The target was L-dopachrome isomerase from a Lentisphaerota bacterium.

Target sequence: MPTIQATLSRKLDTPVQEQLALDLSSATARILGKPEDYVQVVVSDGAVATFAGKRVDDSAFVRVYSIGEYKPEACKKLSAEYAAIFQKAGVAPERLYVNFCVQAGSHWGWKDQTFG

Starting nanobody (VHH), numbered sequentially along the chain: QVQLQESGGGLVQPGGSLRLSCAASGSVTVIYMSGWYRQAPGKQREQVATILGSGGTDYADSVKGRFTISRDNAKNTVYLQMNSLKPEDTAVYYCNALAQDRDYGSVFSWGQGTQVTVSS

All structures and binding outcomes described here were computed rather than measured.

Design 1 introduced S34M into the starting nanobody, the initial reference. Binder Ser34, in CDR1, had no persistent target contact. The replacement was predicted to leave binding about the same. Methionine also made no lasting contact, although binder Asp58 now rested against target Trp110. The reference was kept.

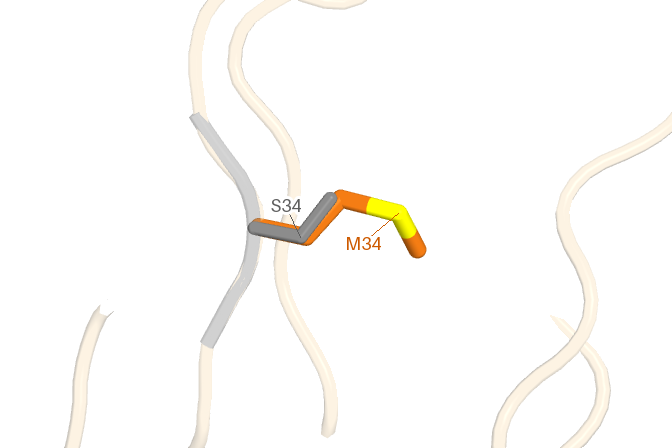
S34M, with no target residue near enough to draw; close-ups show old side chains in gray, new ones in orange and target residues in blue. The close-ups each come from a single predicted structure, whose polar contacts are dashed; the description keeps to bonds found in a majority of the models.

Design 2 carried G53F+L98Q+Q100Y. Binder Gly53 (CDR2) grazed target Thr114, Phe115 and Gly116, while in CDR3 Leu98 lay against target Met1 and Gln100 hydrogen-bonded to the backbone of target Glu69. When these replacements entered the reference, predicted binding declined. The complex could not be modelled reliably. Crowding by the new rings was possible, but no single replacement could be blamed.

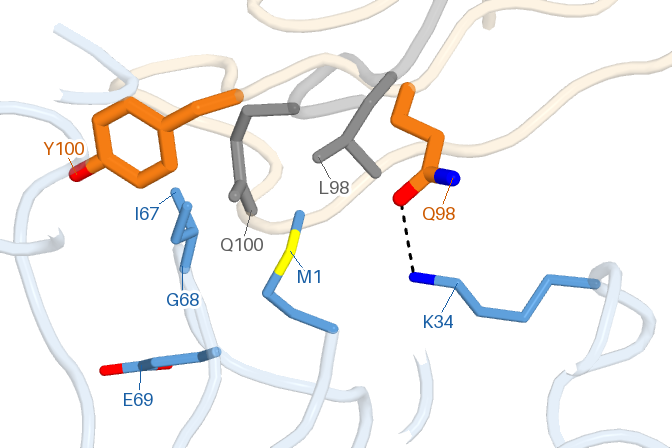
Q100Y and L98Q beside target Met1, Lys34, Ile67, Gly68 and Glu69.

Design 3 combined L52E+S54P+Y104H. In CDR2, binder Leu52 lay against target Trp110, Gln113 and Phe115, and Ser54 hydrogen-bonded to target Gln113 and the backbones of Thr114 and Gly116. Binder Tyr104 (CDR3) touched target Lys71. With this set, predicted binding weakened. The binder's placement was uncertain, but glutamate may have suited the aromatic patch poorly, and proline lacks both the hydroxyl and the backbone NH of serine.

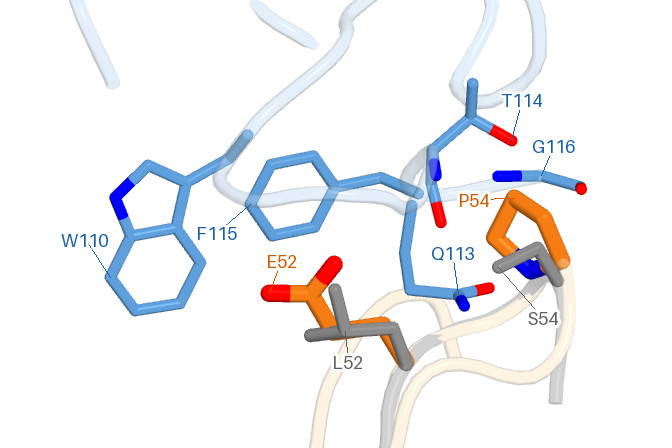
L52E and S54P laid onto the earlier pose, with target Trp110, Gln113, Thr114, Phe115 and Gly116.

Design 4 altered CDR2 through S54N+G55V+G56F. Binder Ser54 bonded to the target's C-terminal loop, Gly55 brushed target Gln113, and the Gly56 backbone hydrogen-bonded to that same glutamine. The replacements were predicted to hurt binding severely, and no dependable arrangement emerged. Glycine permits backbone angles that valine and phenylalanine resist, so the turn may have been distorted, though the loss of serine could also have contributed.

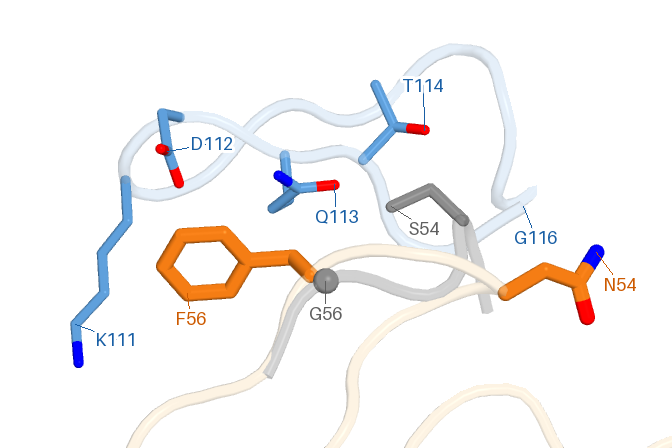
S54N and G56F laid onto the earlier pose, with target Lys111, Asp112, Gln113, Thr114 and Gly116.

Design 5 carried S106Y alone. Binder Ser106 (CDR3) hydrogen-bonded to target Lys34 and the Ile67 backbone, paired its backbone with that of target Glu69, and sat against target Gly68 and Tyr70. When tyrosine was introduced, predicted binding fell steeply. Its contacts could not be established. Tyrosine keeps a hydroxyl but holds it much farther out, probably beyond the bonding geometry of this close-fitting site.

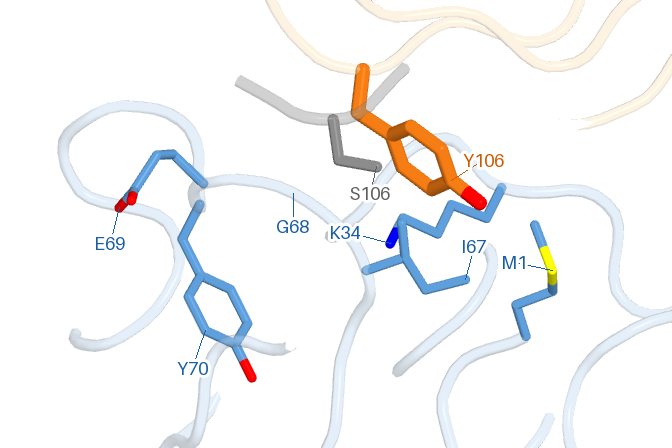
S106Y among target Met1, Lys34, Ile67, Gly68, Glu69 and Tyr70.

Design 6 comprised L52Y+G53N+S54G. Binder Leu52 covered target Trp110, Gln113 and Phe115, Gly53 skimmed the target's last residues, and Ser54 hydrogen-bonded along that loop. With these replacements, predicted binding weakened greatly, and the model found no trustworthy placement. Added bulk at positions 52 and 53 and removal of the serine hydroxyl were plausible but inseparable causes.

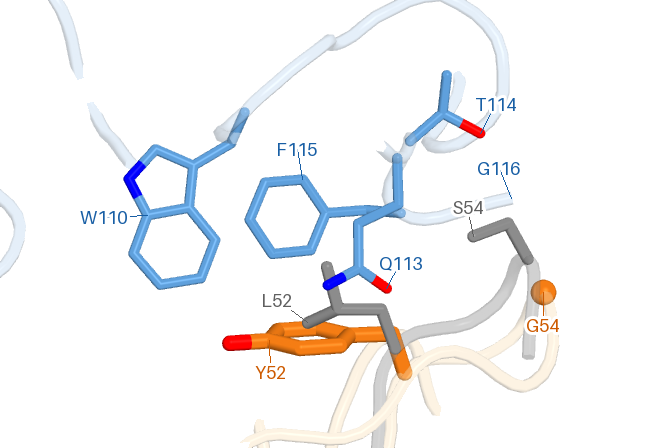
L52Y and S54G beside target Trp110, Gln113, Thr114, Phe115 and Gly116.

Design 7 carried L52E+D58N+V107I. Binder Leu52 occupied the aromatic patch, Asp58 (CDR2) formed a salt bridge with target Lys111, and Val107 (CDR3) had no regular partner on the target. The combination was predicted to harm binding substantially. The geometry remained unresolved. Neutral asparagine cannot form a salt bridge, which may have compounded the cost of placing a charge at position 52.

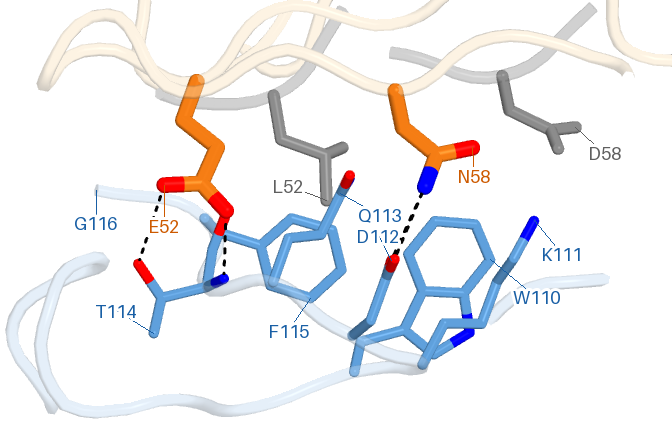
L52E and D58N beside the target segment from Trp110 to Gly116.

Design 8 introduced G105Q in CDR3, where binder Gly105 only brushed target Glu69 and Lys71. When glutamine entered the reference, predicted binding held steady. The new side chain lay against both residues, binder Leu98 reached target Lys34, and binder Tyr104 paired its backbone with that of target Glu69. However, binder Gln100 lost its bond to Glu69, and binder Tyr32 and Ser106 left target Gly68. Gains and losses apparently cancelled, and the reference was kept.

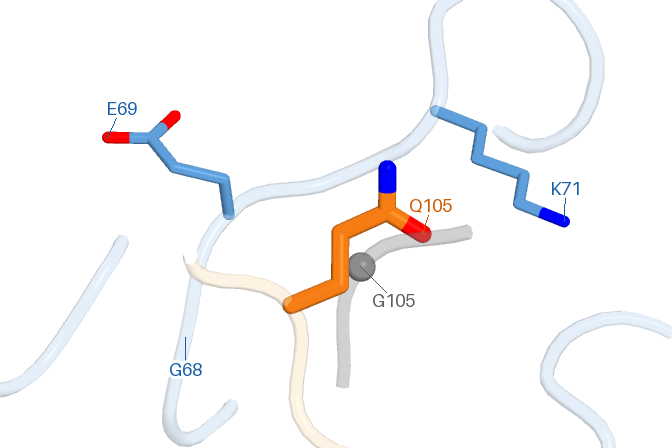
G105Q near target Gly68, Glu69 and Lys71.

Design 9 combined Y32K+G55D+Y104F. Binder Tyr32 (CDR1) rested on target Ile67, Gly68, Gly105 and Phe115, binder Gly55 grazed target Gln113, and binder Tyr104 touched target Lys71. With these replacements, predicted binding weakened. No reliable complex was obtained. A charged, flexible lysine seemed a poor substitute for a ring on this largely nonpolar surface, but its effect was not isolated.

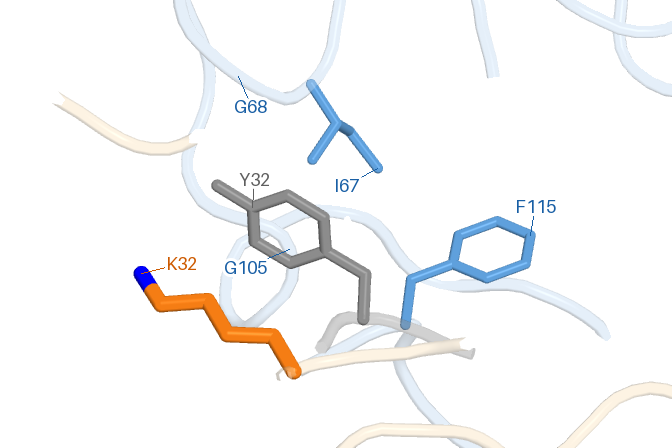
Y32K beside target Ile67, Gly68, Gly105 and Phe115.

Design 10 carried S106M, at the binder serine that bonded to target Lys34 and the backbones of Ile67 and Glu69. The replacement was predicted to hurt binding, and the binder's position was poorly defined. Methionine is flexible but longer than serine and has no hydroxyl, so it probably could not preserve the short-range polar contacts.

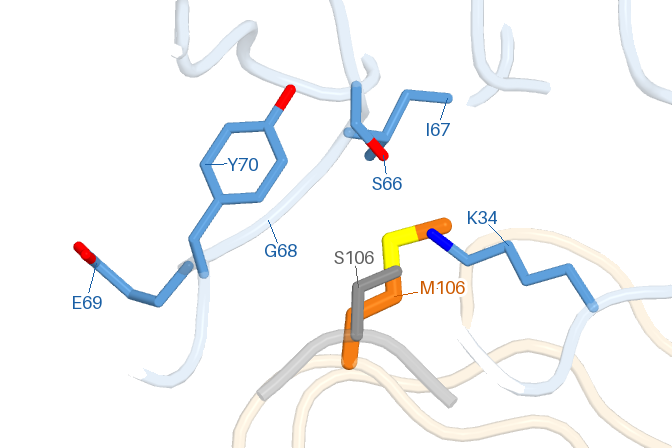
S106M among target Lys34, Ser66, Ile67, Gly68, Glu69 and Tyr70.

Design 11 applied S106W to the same binder serine, seated between target Lys34 and the Ile67–Tyr70 segment. When tryptophan was introduced, predicted binding declined, again without a dependable structure. All the larger residues tried here had fared worse, suggesting a need for a small hydrogen-bonding side chain. Size alone did not explain why tyrosine cost more than tryptophan.

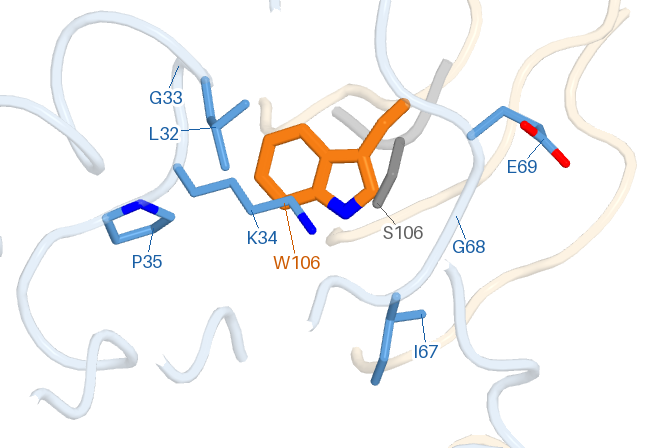
S106W among target Leu32, Gly33, Lys34, Pro35, Ile67, Gly68 and Glu69.

Design 12 introduced L98D in CDR3, where binder Leu98 lay against target Met1. With aspartate, predicted binding improved. Asp98 kept the Met1 contact and formed a salt bridge with target Lys34. This charge pairing apparently outweighed the loss of the bond from binder Gly56 to target Gln113 and of the contact between binder Phe108 and target Tyr38. The design became the reference.

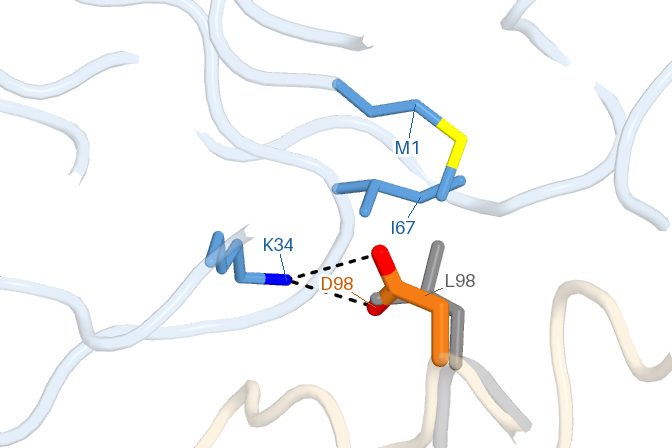
L98D beside target Met1, Lys34 and Ile67.

Design 13 carried L52D+D98G+G105Q. Binder Leu52 touched target Trp110, Gln113, Thr114 and Phe115, Asp98 contacted target Met1 and paired with Lys34, and binder Gly105 skimmed target Glu69 and Lys71. The set was predicted to damage binding severely, and its contacts could not be assigned. Since G105Q alone had been neutral in the earlier reference, the likelier causes were the missing salt bridge and a carboxylate facing the aromatic patch.

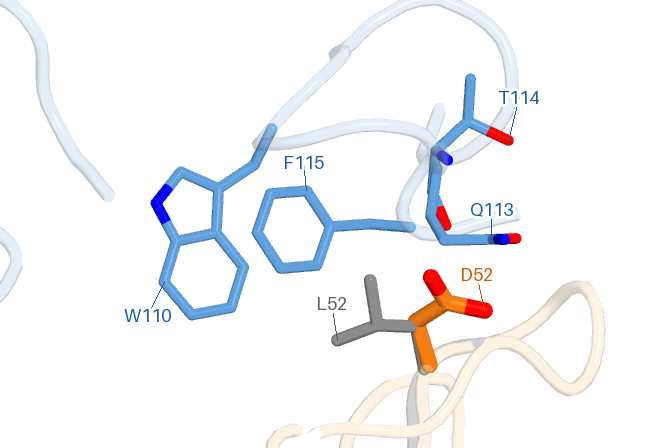
L52D laid onto the earlier pose, with target Trp110, Gln113, Thr114 and Phe115.

Design 14 introduced D103N in CDR3, where the backbone of binder Asp103 hydrogen-bonded to target Lys71. When asparagine entered the reference, predicted binding was essentially unchanged. The backbone bond persisted, suggesting that the side chain's charge mattered little despite the nearby lysine. The reference was kept.

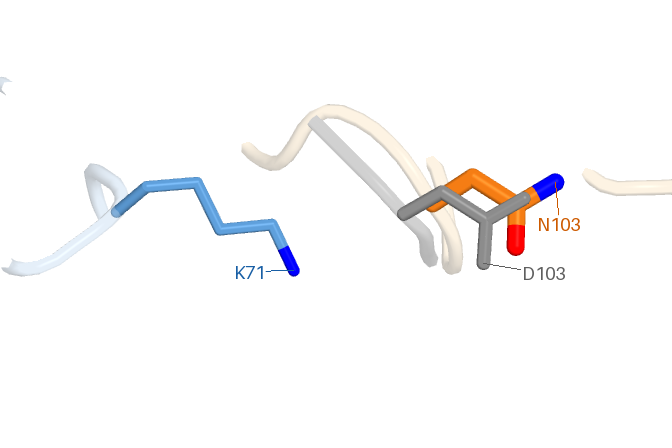
D103N beside target Lys71.

Design 15 comprised M33F+S54M+D103S. Binder Met33 (CDR1) lay against target Tyr38 and Phe115, Ser54 bonded to target Gln113 and the Thr114 backbone, and Asp103 held target Lys71 through its backbone. With these replacements, predicted binding weakened sharply. Binder Phe33 kept the aromatic partners and added target Met1, and binder Gly56 regained its bond to target Gln113. However, Met54 merely rested on target Gly116, and Ser103 scarcely reached Lys71. The lost hydrogen bonds offered a likely explanation, although no replacement was tested alone.

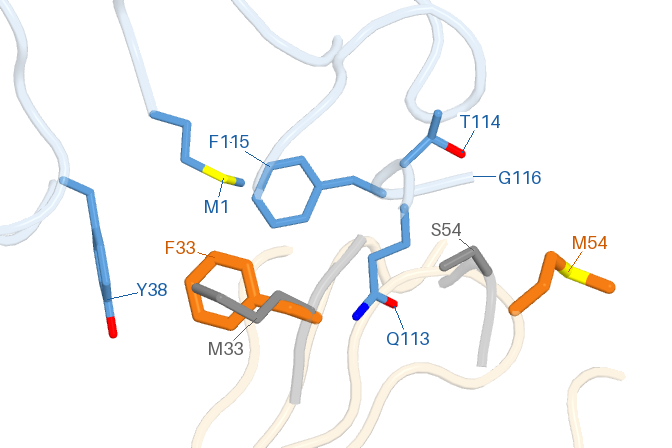
S54M and M33F with target Met1, Tyr38, Gln113, Thr114, Phe115 and Gly116.

Design 16 altered CDR1 through T29I+Y32F+S34M. Binder Thr29 and Ser34 had no lasting target contacts, while Tyr32 rested on target Ile67, Gly68 and Gly105. The replacements were predicted to help binding. Phe32 kept those contacts, and Ile29 and Met34 stayed off the target. Binder framework residue Tyr37 gained a hydrogen bond to target Asp37, and binder Asp58 settled against target Trp110. A more hydrophobic CDR1 may have seated the binder better, but credit could not be assigned, and S34M alone had earlier been neutral. This design became the reference.

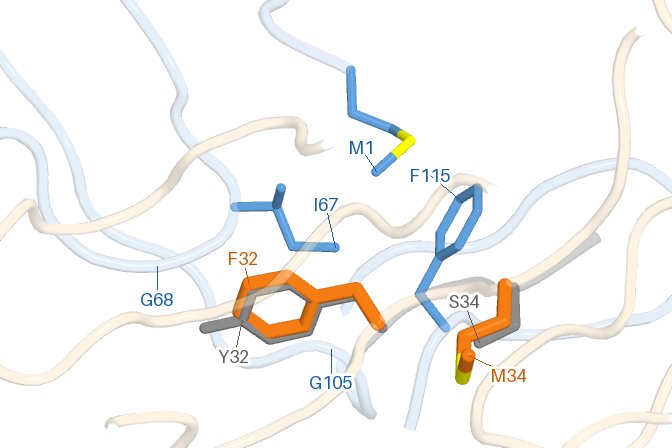
Y32F and S34M with target Met1, Ile67, Gly68, Gly105 and Phe115.

Design 17 introduced G105R, where binder Gly105 lightly touched target Glu69 and Lys71. When arginine entered the reference, predicted binding dropped steeply. Arg105 lay against Lys71 without forming a salt bridge to Glu69. Binder Tyr37 gained contact with target Pro35 and Tyr38, and binder Trp110 bonded to the backbone of target Gly33. Meanwhile, binder Gln100 and Asp103 lost their bonds to Glu69 and Lys71, and binder Phe32 left target Gly105. Because neutral glutamine had been tolerated earlier, repulsion from Lys71 or arginine's greater length may have shifted the loop.

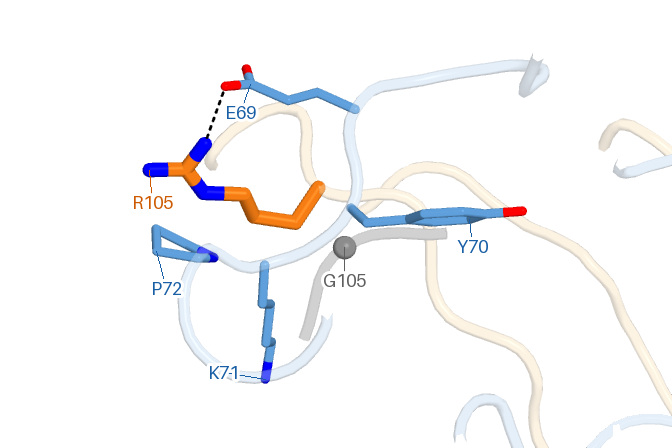
G105R near target Glu69, Tyr70, Lys71 and Pro72.

The best overall was design 16, carrying T29I+Y32F+S34M+L98D. It was predicted to bind far better than the starting nanobody, with moderate confidence in the modelled interface.

Final sequence: QVQLQESGGGLVQPGGSLRLSCAASGSVIVIFMMGWYRQAPGKQREQVATILGSGGTDYADSVKGRFTISRDNAKNTVYLQMNSLKPEDTAVYYCNADAQDRDYGSVFSWGQGTQVTVSS

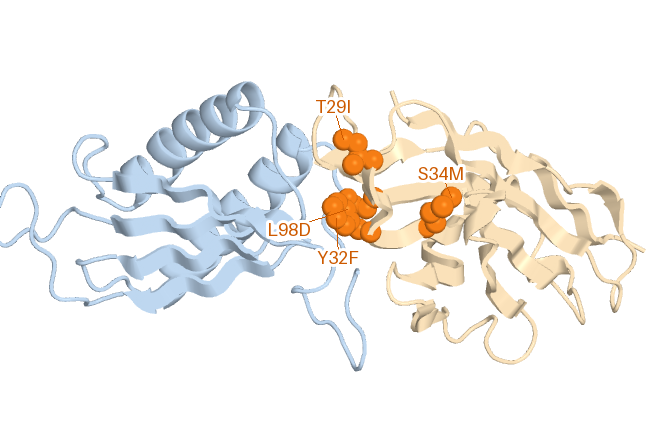
The final complex, with the target in pale blue, the binder in pale orange and side chains that differed from the start as orange spheres.

The predictions favored an acidic residue at binder position 98, facing target Lys34, and a small hydroxyl side chain at position 106, bonding to Lys34 and the Ile67 backbone. These preferences were the best supported, since both came from single replacements. Evidence from combined replacements favored Leu52 against target Trp110 and Phe115, Ser54 bonding to target Gln113 and Thr114, Asp58 paired with target Lys111, and an aromatic ring at position 32 over target Ile67 and Gly68. The best model also used binder Met33 and Phe108 for nonpolar packing, and Tyr37, Gln100 and the Asp103 backbone for hydrogen bonds.

Large side chains at binder position 106 and arginine at position 105 were predicted to weaken binding, whereas Gln105 and Asn103 were tolerated. Less certainly, the predictions argued against acidic residues at position 52, lysine at position 32, and replacing Ser54 or the neighboring CDR2 glycines.